The target is the ribonuclease P protein component from Actinomycetota.

Target sequence: MLTASNRLRSSAEFTATTRNGFRVAKTHLVAHFHLPSGASGPAKVGFTVSSAVGGSVVRHRVTRQLRAGCQGLVADLPAGSRLVVRALPAAAQASTSDLQDELRAVVCAVIAKSTAQ

Starting nanobody, numbered sequentially along the chain: ELQLVESGGGLVQAGGSLTVSCAASGFAISNYLMGWSRQAPGKERELVAGIFLSGSTEYADTVKGRFTISRDNAKNTLYLQMNSLKPEDTAMYYCARWPNRRDTDRSAKVYWGQGTQVTVSG

Here is the predicted structure of the unmutated complex.
């Protein structure tokens, strides 16, 4: 489970990350990654799992699966960085291993895209 | 002092195999997302492969199934095994360390090695 210090909390932080960050989309997930200039402190991760994914039971399951996967990745994120992971409707039908494999792939890709400059 | 030193590049025929290495000093590679990028003349540097702190690996679609990234934490060395090489794999291959929470200078900086040239003929 992600600790409180690694959680995006405010809608402003979510919006800033999605507007200013780099984006990579895969079959089940979209990742937005932003490292604000001068940012410090722990990396923060947030999730968006909308009603397009399913009912509340499905949304809660998908959220748990993504949180568990990101707990293993938070140490790889740069200090001060922000990551938003959005579940696409296809995530409802994916296995835990498929979601967690794709989470690693999309995070690796979006970090690499952000540092290509 | 932080250093990444690539080696093992060379000339190889299409269909052949080659392993490149990256010796790291000044930090433990097990603490960072490590990877390989490549740059062909006149092109942008592109990610080839990465290895997470957990040991999980990811690959660019263009190399998946042909290339294998690995690390030896005791030797502090990163490897890229390249099989079924094609002329379009010709590039300078760079070892990279991506920043994470362990960076004390707060600079979100990728550390690059000097690169090792891989040339695939035929």
């Amino acid at each position: 489970m992600l600790t409180a210090s690694n959680r995006l909390r405010s809608s402003a932080e979510f919006t800033a990350t999605t507007r200013n960050g780099f984006r990579v989309a895969k079959t089940h997930l979209v990742a937005h990654f932003h490292l604000p200039s001068g940012a410090s402190g722990p990396a923060k991760v947030g999730f968006t799992v909308s009603s397009a994914v399913g009912g509340s039971v499905v949304r809660h399951r998908v959220t748990r699966q993504l949180r568990a996967g990101c707990q293993g990745l938070v140490a790889d994120l740069p200090a001060g960085s922000r990551l938003v992971v959005r579940a696409l409707p296809a995530a409802a039908q994916a296995s835990t291993s498929d979601l967690q494999d794709e989470l690693r792939a999309v995070v690796c890709a979006v970090i690499a895209k952000s540092t290509a400059q | 002092e932080l250093q990444l030193v690539e080696s093992g590049g060379g000339l190889v025929q299409a269909g052949g195999s080659l392993t490149v290495s990256c010796a790291a000093s000044g930090f433990a590679i097990s603490n960072y997302l490590m990877g390989w990028s490549r740059q062909a003349p006149g092109k942008e540097r592109e990610l080839v492969a990465g290895i997470f702190l957990s040991g999980s690996t990811e690959y660019a679609d263009t190399v998946k199934g042909r290339f294998t990234i690995s690390r030896d934490n005791a030797k502090n060395t990163l490897y890229l095994q390249m099989n079924s090489l094609k002329p379009e794999d010709t590039a300078m291959y760079y070892c990279a360390r991506w920043p994470n929470r362990r960076d004390t200078d707060r600079s979100a900086k990728v550390y690059w090695g000097q690169g090792t040239q891989v040339t695939v003929s035929g």

All structures and binding outcomes here were predicted from modeled complexes, not measured.

The first variant carried F52R/P99Q/A108Y. In the binder's CDR2, Phe52 lay against target Leu73, Asp76, Arg104 and Cys108, while in CDR3, Pro99 touched target Pro78 and Ala108 touched target Leu35. The variant greatly underperformed the starting design in silico and had no reliable pose. A charge on Phe52's partly hydrophobic patch may have been costly, though no mutation was isolated.

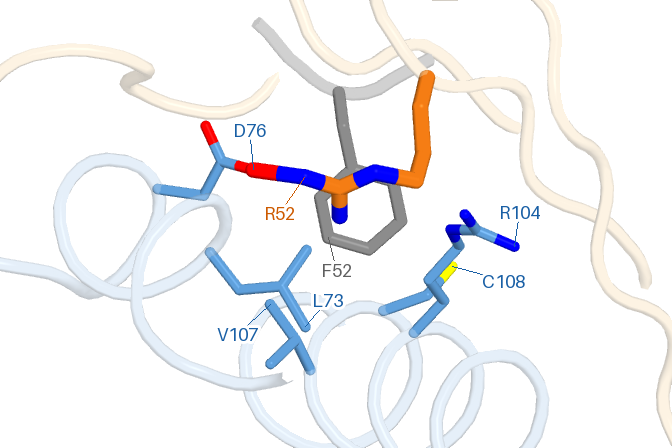
F52R, with the old side chain gray, the new one orange, and target Leu73, Asp76, Arg104 and Cys108 blue. Only one of the repeated predictions is pictured each time, with dashes for its possible hydrogen bonds; the text goes by what most predictions agree on, which may be fewer bonds.

W98Q/P99L/R106S changed CDR3, where Trp98 contacted target Ile111 and hydrogen-bonded to Thr115, Pro99 met target Pro78, and Arg106 had no steady partner. Predicted binding was weaker than for the parent sequence, the best design so far. The complex was uncertain, but losing tryptophan's broad ring plausibly contributed.

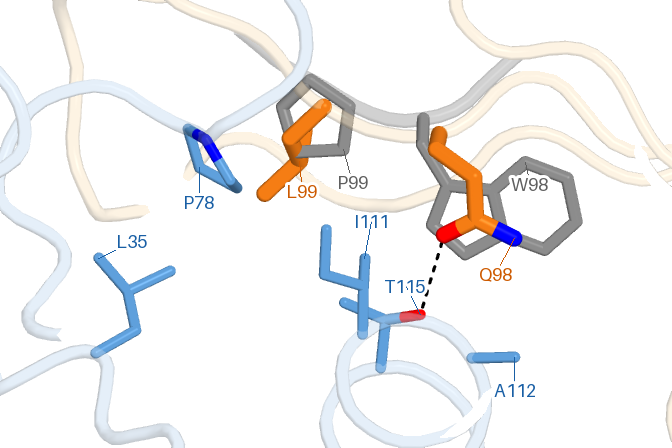
W98Q/P99L beside target Pro78, Ile111 and Thr115.

F52D/L53V replaced both Phe52 and its neighbor Leu53, which touched target Ala75 and made a backbone hydrogen bond to Asp76. This pair underperformed badly in silico. No dependable pose emerged, perhaps because the new aspartate removed hydrophobic surface and faced the target's acidic Asp76.

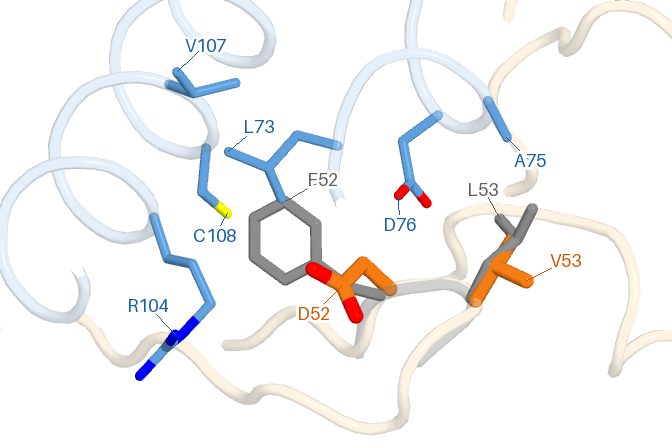
F52D/L53V laid onto the parent's pose, near target Ala75, Asp76 and Arg104.

Next came Y32G/R101L. Tyr32 in CDR1 had no consistent contact, and Arg101 in CDR3 hydrogen-bonded to target Leu77, backbone to backbone. Predicted binding was about the same, so the parent sequence stayed. Gly32 grazed target Asp76, while Leu101 settled against target Pro42 and Ala79, possibly offsetting the lost bond.

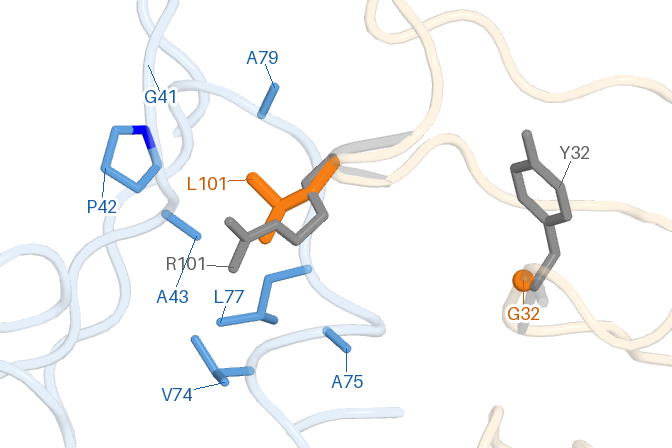
Y32G/R101L with target Pro42, Leu77 and Ala79.

F52V/S56R/R101G altered the Phe52 ring, Ser56 beside target Arg104, and Arg101 beside target Leu77. The variant was predicted to bind much more weakly and could not be placed reliably. Valine was probably too short to cover the ring's patch.

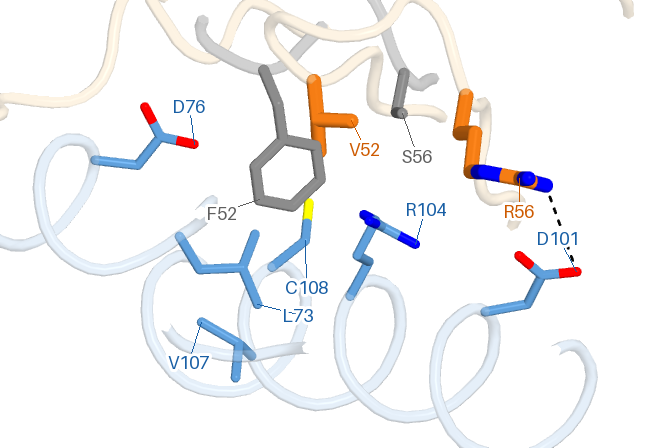
F52V/S56R near target Leu73, Arg104 and Cys108.

F52Y added only a hydroxyl to the ring facing target Leu73 and Cys108. In silico, it underperformed by a wide margin. With no trustworthy pose to inspect, one inference is that this site tolerates a polar group at the ring's tip poorly.

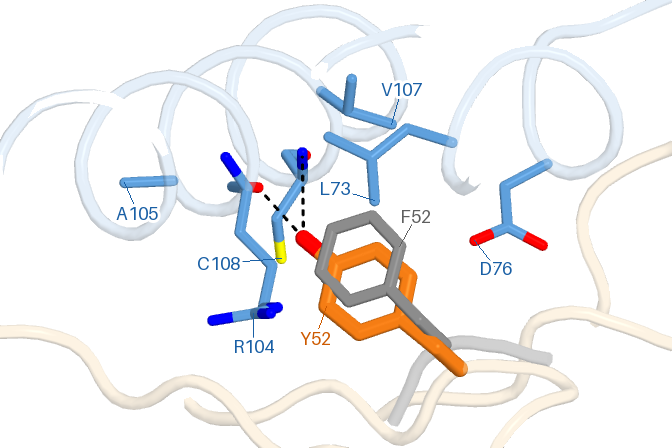
F52Y among target Leu73, Asp76, Arg104 and Cys108.

Y32D/P99L/N100D changed the binder's unengaged Tyr32 along with Pro99 and Asn100, which rested on target Pro78 and Asp76, respectively. Modeled binding fell sharply, leaving the pose unresolved. The added carboxylates may have repelled target Asp76.

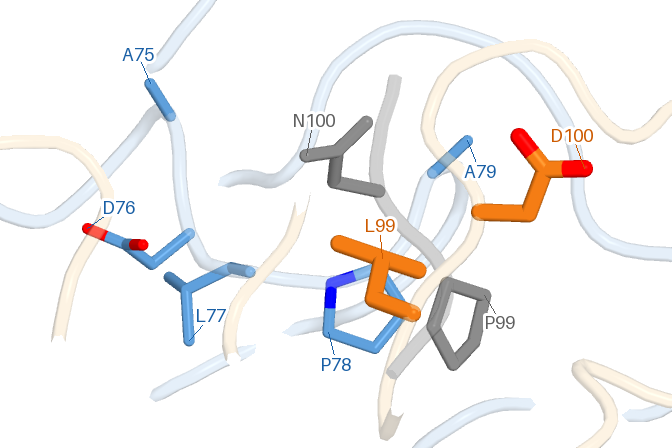
P99L/N100D alongside target Asp76 and Pro78.

In L33E/N100A/R101T, the old CDR1 residue Leu33 had brushed target Asp76 and Ile111, Asn100 had touched target Asp76, and Arg101 had bonded to target Leu77. Much weaker binding was predicted, with no settled pose. An acid near target Asp76 was again a suspect, though the other mutations could share responsibility.

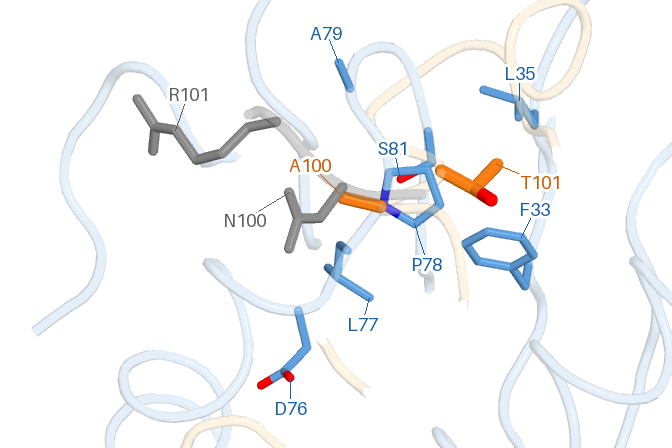
N100A/R101T laid onto the parent's pose, near target Asp76 and Leu77.

F52I put a branched hydrocarbon where the ring had spanned target Leu73 and Cys108. It underperformed in silico, though less severely than tyrosine. Its pose was also uncertain, suggesting that hydrophobicity alone could not replace a broad, flat ring.

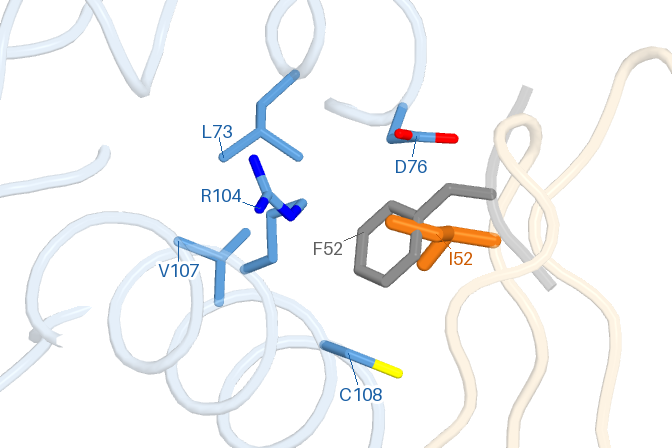
F52I facing target Leu73, Val107 and Cys108.

L53D/W98Y/R101M replaced the binder residues that hydrogen-bonded to target Asp76, Thr115 and Leu77, respectively. It roughly matched the parent sequence in silico and was not kept. Asp53 retained its backbone bond but placed like charges together, and Tyr98 touched target Ile111 and Ala112 without bonding to Thr115. Met101 kept its backbone bond and added contacts with target Pro42, Ala43 and Val74, so gains and losses may have canceled.

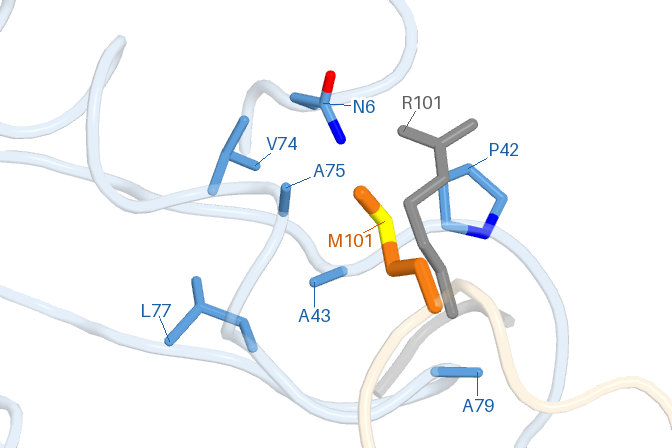
R101M with target Pro42, Ala43, Val74 and Leu77.

L53I/S56R changed the CDR2 leucine on target Ala75 and Asp76 and the serine on target Arg104. This variant was predicted to bind more tightly and became the parent sequence. Ile53 preserved leucine's contacts, and Arg56 lay against target Arg104 despite their like charges. These contacts did not explain the gain.

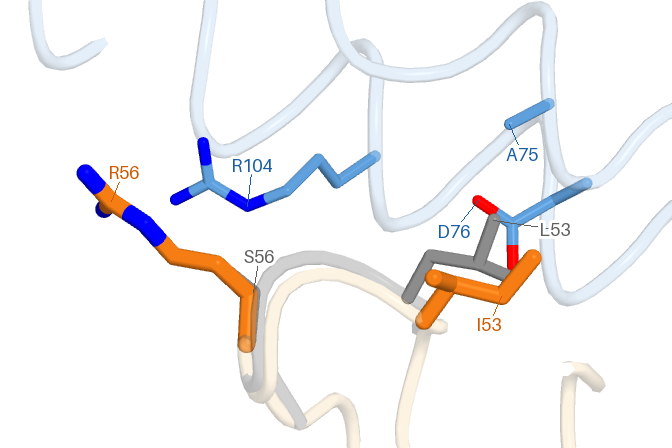
L53I/S56R beside target Ala75, Asp76 and Arg104.

On that background, L33Y enlarged a side chain that only skimmed target Asp76 and Ile111. It underperformed in silico. Tyr33 now pressed on both, while binder Phe52 reached target Val107 and binder Trp98 bonded to the backbone of target Ile111. However, Phe52 left target Cys108, and binder Glu58 lost its packing and salt bridge with target Arg104. Those losses apparently outweighed the gains.

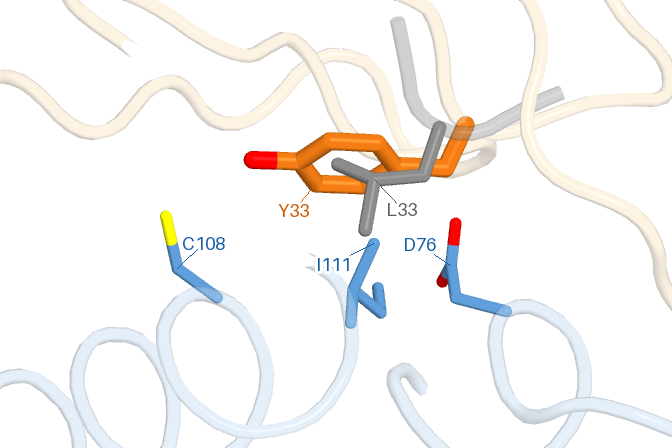
L33Y near target Asp76, Cys108 and Ile111.

F52W/R56S/R101G enlarged the ring on target Leu73 and Cys108, restored serine beside target Arg104, and removed an arginine that touched target Ala79 and bonded through its backbone to Leu77. It outperformed the parent sequence in silico and replaced it. Trp52 kept the ring's contacts and added target Val107, while Gly101 made backbone bonds to target Ala75 and Leu77. Ser56 scarcely reached target Arg104, and binder Ile53 lost its contact with target Ala75 and its bond to Asp76. Wider aromatic coverage may have helped, but was not tested alone.

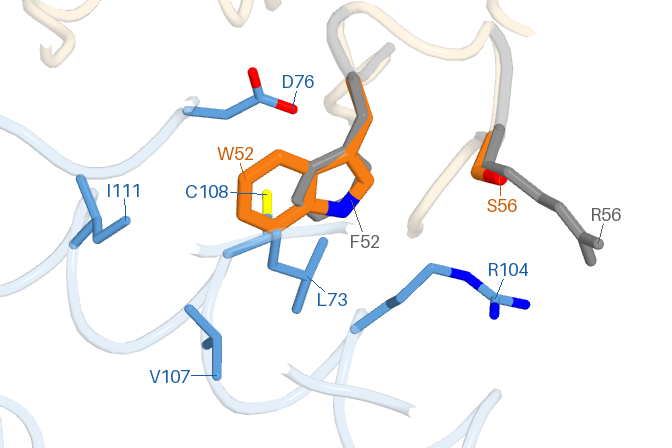
F52W/R56S with target Leu73, Arg104, Val107 and Cys108.

I53S then changed a residue whose only remaining contact was target Asp76. The variant was predicted to bind far more tightly and was carried forward. Ser53 regained the backbone hydrogen bond to that aspartate and added one through its side chain, while binder Leu33 closed onto target Ile111. A small hydroxyl donor likely suited the carboxylate better than a hydrocarbon did.

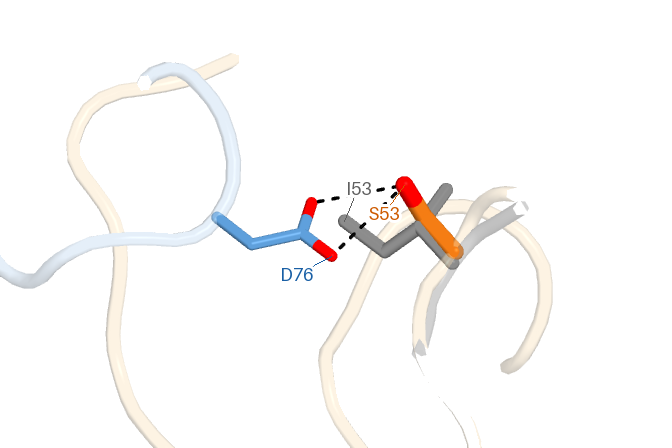
I53S next to target Asp76.

P99I/G101M/R102H returned to CDR3. Pro99 sat on target Pro78, Gly101 now made only glancing contacts, and Arg102 touched target Ala75 and formed a salt bridge with Asp76. Computed binding hardly moved, and the parent sequence stood. Ile99 still met target Pro78, Met101 touched target Ala75 and bonded to the Leu77 backbone, and His102 disengaged. New contacts from binder Arg106 to target Ala39 and binder Lys109 to target Leu35 may have helped compensate.

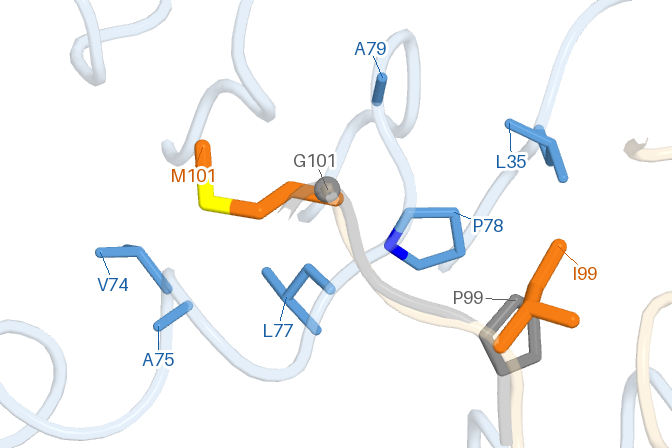
P99I/G101M near target Ala75, Leu77 and Pro78.

S56E introduced an acid where serine had lightly touched target Arg104. It performed on a par with the parent sequence in silico and was not adopted. Glu56 formed a salt bridge with that arginine, perhaps adding little because binder Glu58 already supplied one.

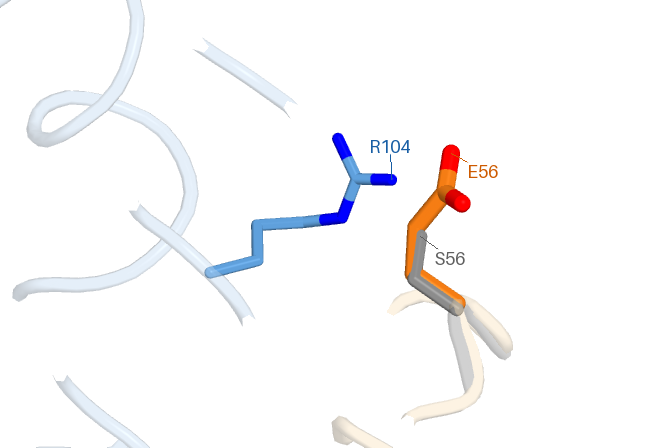
S56E beside target Arg104.

The best design overall therefore carried F52W/L53S/R101G and was predicted to bind far more tightly than the start.

Final sequence: ELQLVESGGGLVQAGGSLTVSCAASGFAISNYLMGWSRQAPGKERELVAGIWSSGSTEYADTVKGRFTISRDNAKNTLYLQMNSLKPEDTAMYYCARWPNGRDTDRSAKVYWGQGTQVTVSG

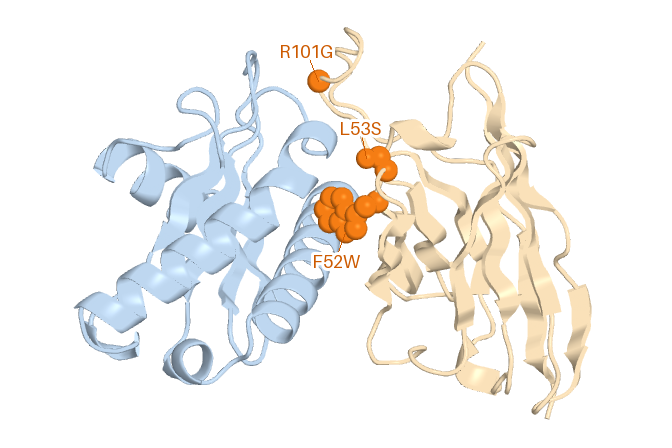
The final complex, with the target pale blue, the binder pale orange, and side chains differing from the start as orange spheres.

For this target, the predictions favor a broad aromatic ring at binder position 52, with tryptophan covering target Leu73, Asp76, Arg104, Val107 and Cys108. They also favor a small hydrogen-bond donor at binder position 53, where serine joined binder Asn100 and Arg102 around target Asp76. The best model further placed binder Glu58 against target Arg104, framework Leu47 on target Cys108 and Ala112, and binder Trp98 on target Ile111, Ala112 and Thr115. Binder positions 56 and 101 accepted varied side chains.

In the binder, the predictions argue against tyrosine or isoleucine at 52 and tyrosine at 33. Less certainly, because the mutations came in groups, they disfavor small or charged residues at 52, losing the ring at 98, and acids at 32, 33 or 100, near target Asp76.